# Edits to a helical minibinder for a Campylobacter Bro-N domain

The site on this Campylobacter Bro-N domain-containing protein poses a mixed chemical problem: aromatic and aliphatic side chains lie among arginines and glutamates. A binder must cover the nonpolar surface while accommodating charges of both signs.

Target (possibly one domain of the protein): MNKELIFQREGQEIRIIKDESGEPLFCLRDICDSLEMENPANIKNAILKEFEGAILNIHPFQTQGGIQHFTMITEPQLYFMLMRSDKPKARDFRQWVINEVLPSIRKEGSYSVGASNHALRH

Starting binder: QSFFDSLDDAMEGLSPEARAKAFLHIMQAIKTGQLPETKDAYEIVKKVDGKEKAEKFAEQFEEIRKKAQ

This is the structural model for those sequences.
């Protein structure tokens, strides 16, 4: 059951889905764009090296240019990439995820009608 | 100052690798309903950054841990 969620941060969209276990998966490109990280391939390689045997999830999202496929990373993989960065924005991003995104995802899972999708609750 | 603000401050002195490994352990423990033990964080940092940095981080983490209780 892959609910698609969009969170707004500093005028940028961060796309998130829930995997089959209810855990969040984060759109890597959206994170890299928000943090101005230039090489997602290097980040993917570092994740695959640290998380031995991991296979990165690929998820289709509707865009203005049609359906495109995006690499999604897990919460541990997100923390791994953020903690390796010395950019001040990475600390702020991590705290935003912990303090706002994760609690919202859990709150949204209770009684929010239609709130599982971004278009209904922005 | 929140738990995560204090943790971020304590991690500023660590190498990127030590920060990432220690933070992953801490967050995984919290997710399972446990407050991570200072001994575990010490060993992770010691392996990557050595004893001096591990001792310094462990002192800071123990204070953070006590405030979270």
């Amino acid at each position: 059951m892959n609910k698609e969620l969009i969170f707004q941060r500093e005028g940028q969209e961060i796309r998130i889905i829930k995997d089959e276990s209810g855990e969040p998966l984060f759109c890597l490109r959206d994170i890299c764009d928000s943090l101005e990280m230039e090489n997602p391939a290097n980040i993917k390689n570092a994740i695959l090296k640290e998380f031995e045997g991991a296979i990165l999830n690929i998820h289709p999202f509707q865009t203005q240019g049609g359906i495109q496929h995006f690499t999604m990373i897990t919460e541990p993989q997100l923390y791994f990439m953020l903690m390796r960065s010395d950019k001040p924005k990475a600390r702020d991003f991590r705290q935003w995820v912990i303090n706002e995104v994760l609690p919202s995802i859990r709150k949204e899972g209770s009684y929010s009608v239609g709130a599982s999708n971004h278009a209904l609750r922005h | 100052q929140s738990f995560f603000d204090s943790l971020d401050d304590a991690m500023e002195g660590l190498s990127p690798e030590a920060r990432a490994k220690a933070f992953l352990h801490i967050m995984q423990a919290i997710k399972t309903g446990q407050l991570p033990e200072t001994k575990d964080a010490y060993e992770i940092v010691k392996k990557v950054d050595g004893k001096e940095k591990a001792e310094k981080f462990a002192e800071q983490f123990e204070e953070i841990r006590k405030k979270a209780q």

All structures and outcomes here are computed, and none has been tested experimentally. The binder initially meets the site through acidic residues and Phe4 on helix 1, and through nonpolar and basic residues on helix 2. Each variant is built on the best design so far, called the incumbent.

## D9K/F23K

Computed against the starting incumbent, D9K/F23K is strongly negative for binding. Binder Asp9 forms a salt bridge with target Arg91, and Phe23 lies against target Tyr79, Met83 and Arg94. The variant has no reliable pose. Both lysines bring positive charge toward arginines, so either could be responsible.

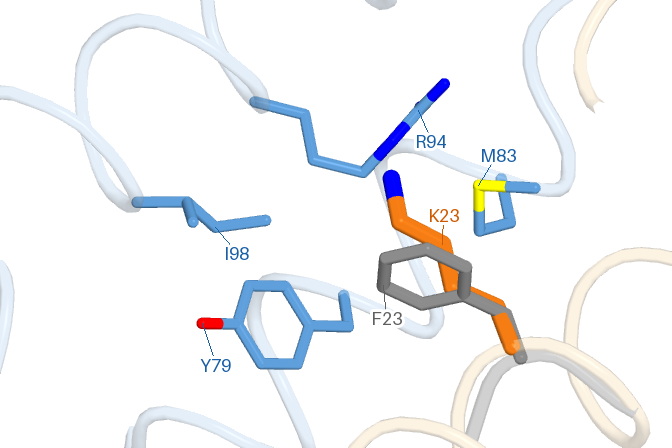
F23K overlaid on the earlier pose, with the old side chain gray, the new one orange, and target Tyr79, Met83, Arg94 and Ile98 blue. Only one of the repeated predictions is pictured each time, with dashes for its possible hydrogen bonds; only those that persist from model to model count as bonds in the text.

## A41L

A41L is likely beneficial for binding, and this variant becomes the incumbent. Neither alanine nor leucine at this helix 3 position touches the target consistently, and binder Arg19 stops packing against target Met83. These contacts do not explain the gain; leucine may improve the binder's internal packing.

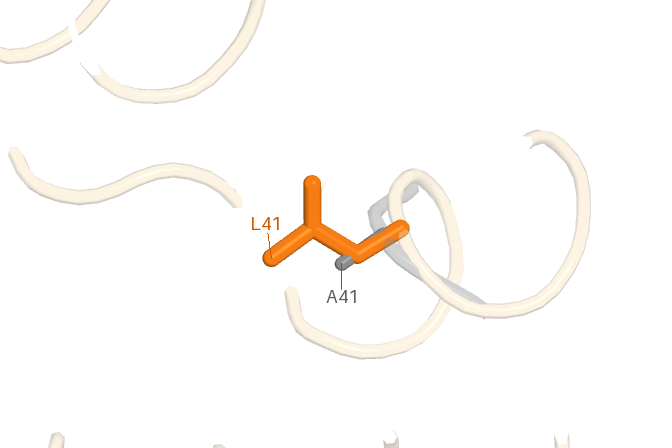
A41L, with the old binder overlaid on the new pose and no target residue near enough to draw.

## A22L/Q28K

Modelling A22L/Q28K suggests better binding, and both edits are kept. Neither helix 2 position makes a lasting target contact, before or after. On helix 1, Phe4 gains contact with target Gln95 and Met11 with target Met83, while Asp5 and Asp8 lose hydrogen bonds to Gln95 and Asp9 loses its bridge to Arg91. The helix may be reseated, but neither edit can be credited individually.

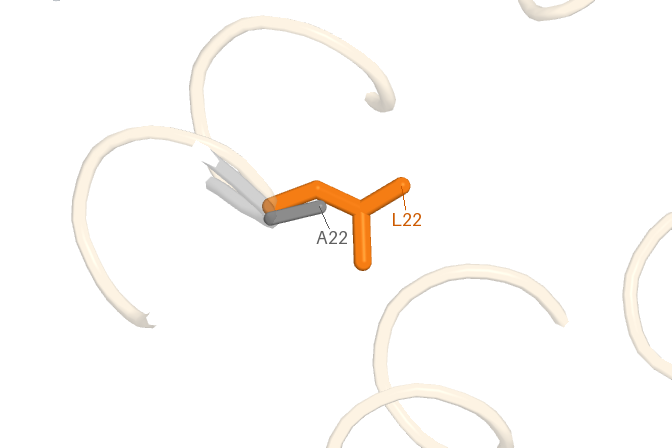
A22L, with no target residue close enough to show.

## F4K/D8N

The predicted affinity of F4K/D8N is far lower than the incumbent's. Binder Phe4 rests on target Gln95 and Ile98, and Asp8 pairs with target Arg94. No dependable pose emerges, perhaps because the edits remove a ring and a negative charge while adding a cation near the target's arginines.

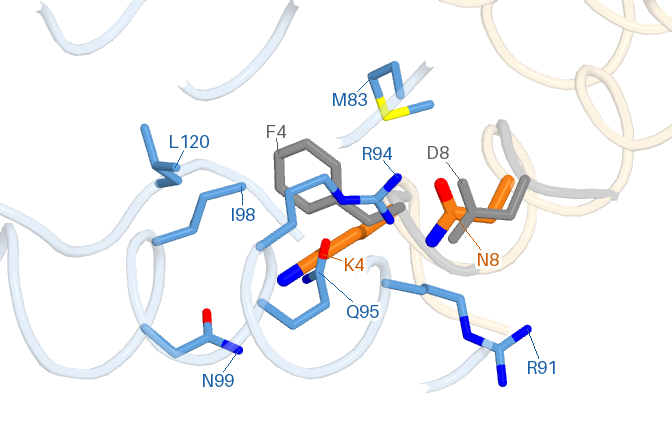
F4K/D8N overlaid on the earlier pose, near target Arg91, Arg94, Gln95 and Ile98.

## F23W/Q69Y

If the binder takes on F23W/Q69Y, its engagement is expected to be severely impaired. Phe23 sits among target Tyr79, Met83, Arg94 and Ile98, whereas the binder's terminal Gln69 has no regular contact. The variant cannot be placed with confidence. Position 23 is the likelier cause, which would mean that aromatic character alone is insufficient there.

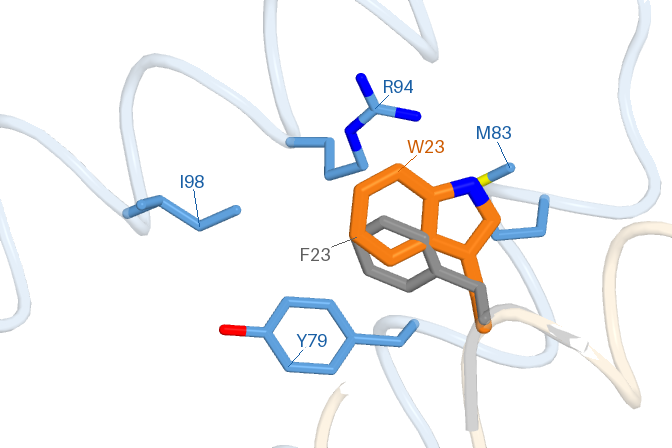
F23W overlaid on the earlier pose, among target Tyr79, Met83, Arg94 and Ile98.

## L24N/K46L

The computed effect of L24N/K46L is positive for binding, giving a new incumbent. Binder Leu24, on helix 2, lies against target Phe51, Pro76 and Phe80. Asparagine instead hydrogen-bonds to the Pro76 backbone and packs against Pro76 and Tyr79, and binder Arg19 regains its packing on Met83. The amide may satisfy a backbone group that leucine cannot. Position 46, on helix 3, has no persistent target contact in either form but could contribute indirectly.

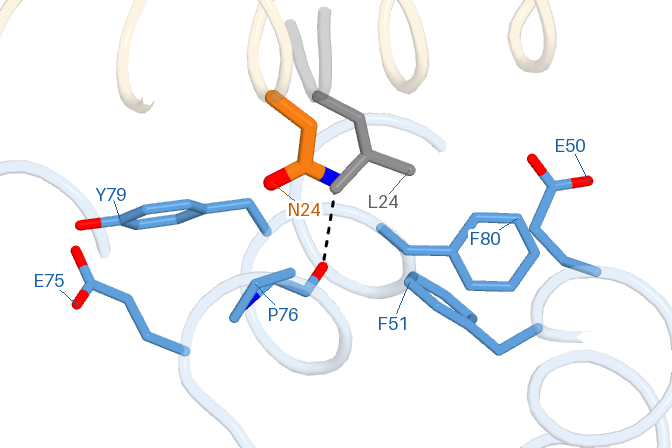
L24N beside target Phe51, Pro76, Tyr79 and Phe80.

## F4D/P16E

F4D/P16E is likely very detrimental to binding relative to the incumbent. The edits replace Phe4, against target Gln95 and Ile98, and Pro16, against target Arg84, and leave the pose uncertain. Glutamate could in principle pair with Arg84, but aspartate offers Ile98 little nonpolar surface.

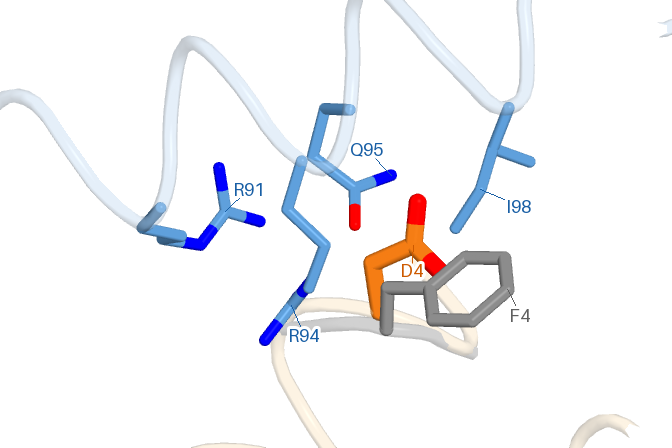
F4D overlaid on the earlier pose, near target Arg91, Arg94, Gln95 and Ile98.

## F4H/F23V

Modelling F4H/F23V suggests much poorer binding. Both binder phenylalanines touch target Ile98, and without them no convincing pose is found. Histidine is smaller and more polar, while valine probably cannot span the surface from target Tyr79 to Arg94.

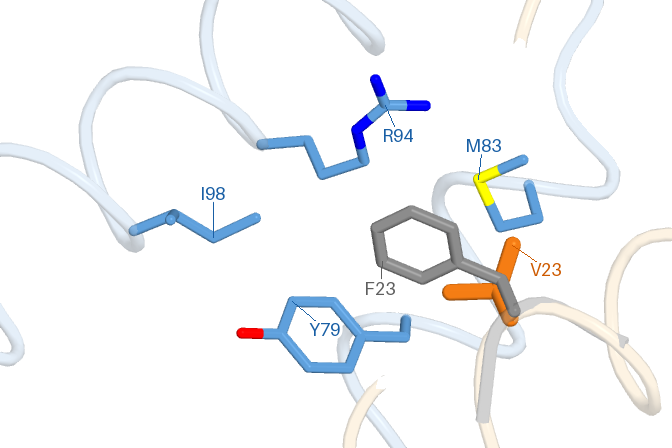
F23V overlaid on the earlier pose, among target Tyr79, Met83, Arg94 and Ile98.

## K21Y

The modelled affinity of K21Y falls far below the incumbent's. Binder Lys21, on helix 2, forms a salt bridge with target Glu50; tyrosine hydrogen-bonds to that glutamate and packs against it. Binder Asp5 and Asp8 also regain hydrogen bonds to target Gln95, and Asp8 packs on Arg91. Because this edit stands alone, it suggests that the positive charge is worth more than the added neutral contacts.

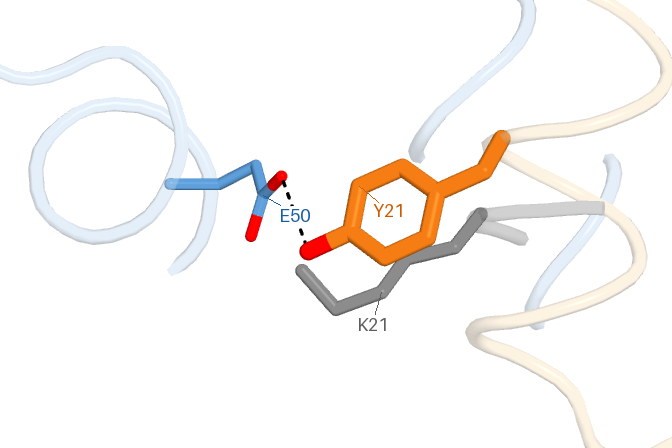
K21Y beside target Glu50.

## D5Q/F23K

With D5Q/F23K, engagement of the target will likely be greatly weakened. Glutamine cannot reproduce the salt bridge from binder Asp5 to target Arg91, and lysine puts a charge into the largely nonpolar setting of Phe23. The variant lacks a credible pose, as with the earlier pairing of F23K, though neither isolates that edit.

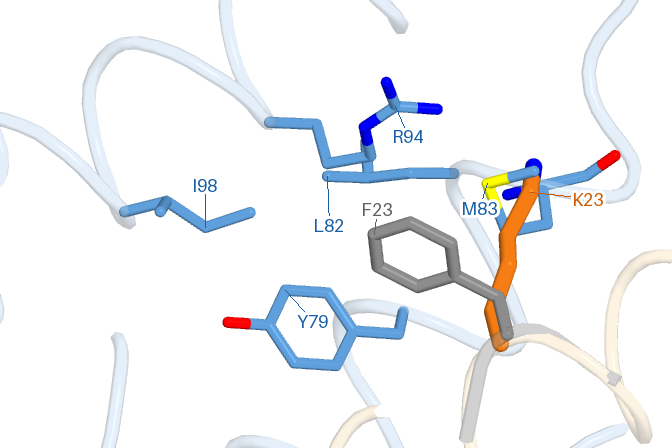
F23K overlaid on the earlier pose, near target Tyr79, Leu82, Met83, Arg94 and Ile98.

## D8Q/A20L

Computed against the incumbent, D8Q/A20L is sharply negative for binding. In the incumbent, Asp8 bridges target Arg91 and Arg94, and Ala20 sits against target Phe80. The variant's placement is unresolved. Losing the charge, crowding Phe80 with leucine, or both could account for this.

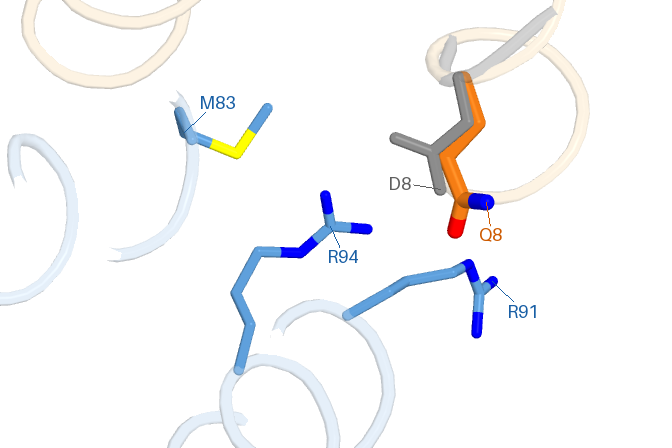
D8Q overlaid on the earlier pose, near target Met83, Arg91 and Arg94.

## F4A/R19I

F4A/R19I is likely to be highly unfavorable for binding. Alanine removes the ring that meets target Gln95 and Ile98. Binder Arg19 both packs against target Met83 and hydrogen-bonds to its backbone, and an isoleucine side chain cannot supply that bond. No trustworthy pose remains to distinguish the two losses.

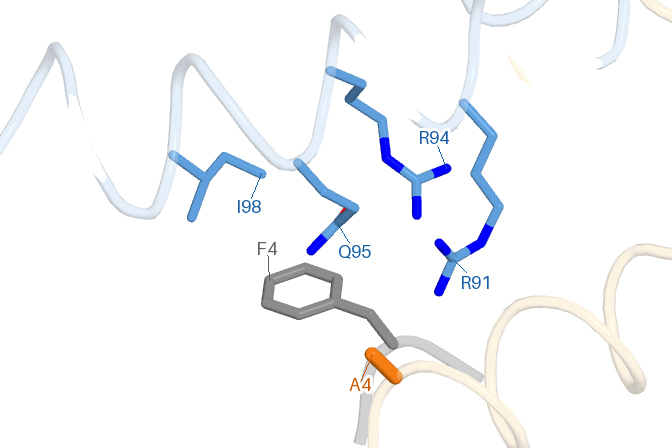
F4A overlaid on the earlier pose, near target Arg91, Arg94, Gln95 and Ile98.

## K21Y/F23R

Modelling K21Y/F23R points to far weaker binding, with no settled pose. K21Y again removes the charge facing target Glu50 and is already unfavorable alone. Arginine in place of binder Phe23 may be repelled by target Arg94, but its own cost cannot be separated.

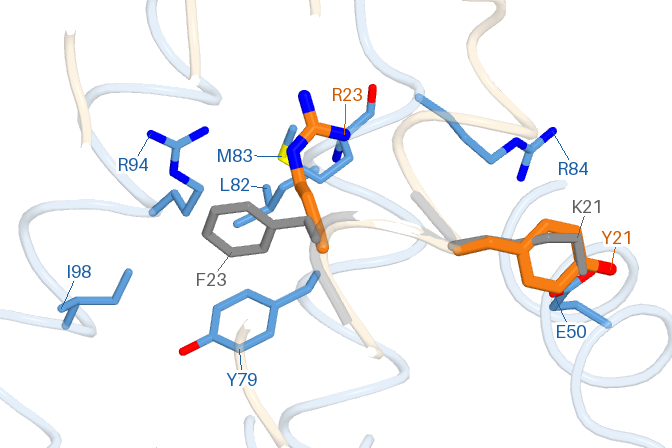
K21Y/F23R overlaid on the earlier pose, near target Glu50, Tyr79, Met83, Arg94 and Ile98.

## M11F/M27P

The expected affinity of M11F/M27P is much lower than the incumbent's. Binder Met11 contacts target Met83, and Met27 contacts target Tyr79 and Ile98. The variant has no well-defined pose. Proline lacks a backbone NH and may distort helix 2, while rigid phenylalanine may fit less readily than methionine.

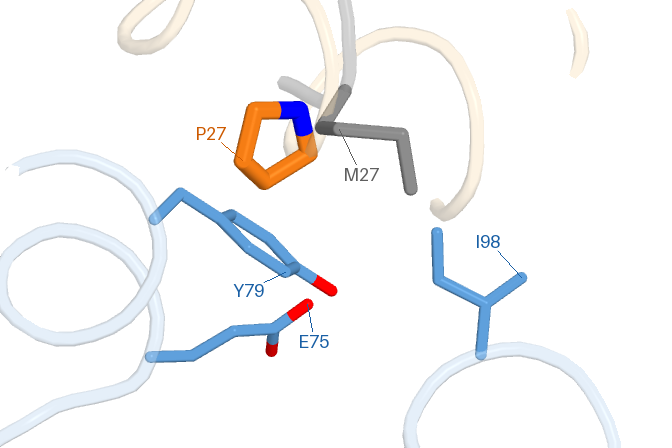
M27P overlaid on the earlier pose, near target Glu75, Tyr79 and Ile98.

## P16S/K21H

If the binder adopts P16S/K21H, its engagement is predicted to suffer heavily. Serine lacks the proline ring that meets target Arg84, and histidine, mostly neutral, is a poor substitute for the lysine paired with target Glu50. With the pose in doubt, both explanations remain tentative.

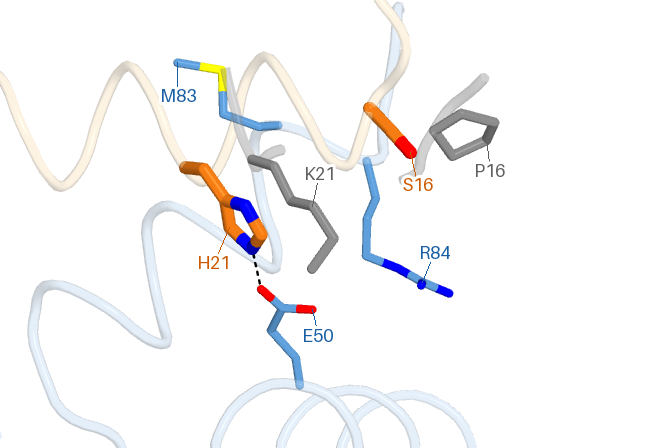
P16S/K21H near target Glu50, Met83 and Arg84.

## D8E/K21N

The computed outcome for D8E/K21N is strongly negative for binding, and no reliable pose is obtained. Glutamate retains the charge that binder Asp8 presents to target Arg91 and Arg94, but extends it farther. Asparagine removes the charge facing target Glu50, which might be enough to explain the result.

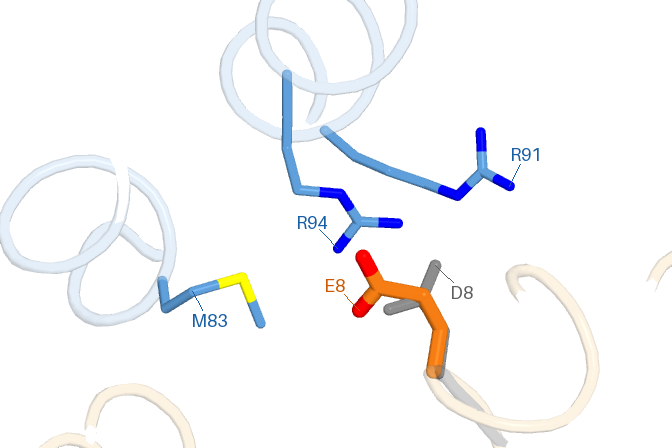
D8E overlaid on the earlier pose, near target Met83, Arg91 and Arg94.

## The final design and the target's preferences

The best design carries A22L/L24N/Q28K/A41L/K46L. It has a confidently modelled interface and is predicted to bind far better than the starting binder.

Final binder: QSFFDSLDDAMEGLSPEARAKLFNHIMKAIKTGQLPETKDLYEIVLKVDGKEKAEKFAEQFEEIRKKAQ

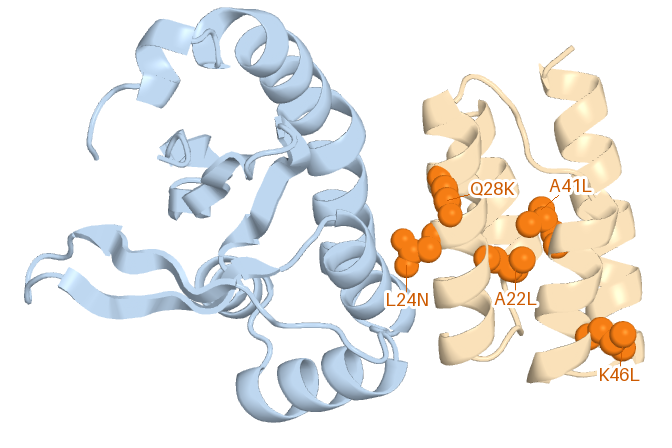
The final complex, with the target pale blue, the binder pale orange, and side chains that differ from the start as orange spheres.

The predictions favor a nonpolar center: binder Phe23 against target Tyr79, Met83, Arg94 and Ile98, supported by Phe4, Met11 and Met27. Compact Pro16 and Ala20 meet target Arg84 and Phe80. Binder Arg19 and Asn24 supply hydrogen bonds to the backbones of target Met83 and Pro76.

Around this center, they favor complementary charges: binder Asp5 and Asp8 facing the target's Arg91/Arg94 pair, Lys21 facing Glu50, and Lys31 facing Glu23 and Glu75. Binder Glu17 lies near the like-charged Glu50, but no variant probes it. Positions without steady target contact also merit attention, as A41L shows.

The predictions disfavor replacing either interface phenylalanine, neutralizing Asp5, Asp8 or Lys21, and placing proline within helix 2. Of these cautions, only the one for Lys21 rests on an isolated edit; the others are inferred from pairs.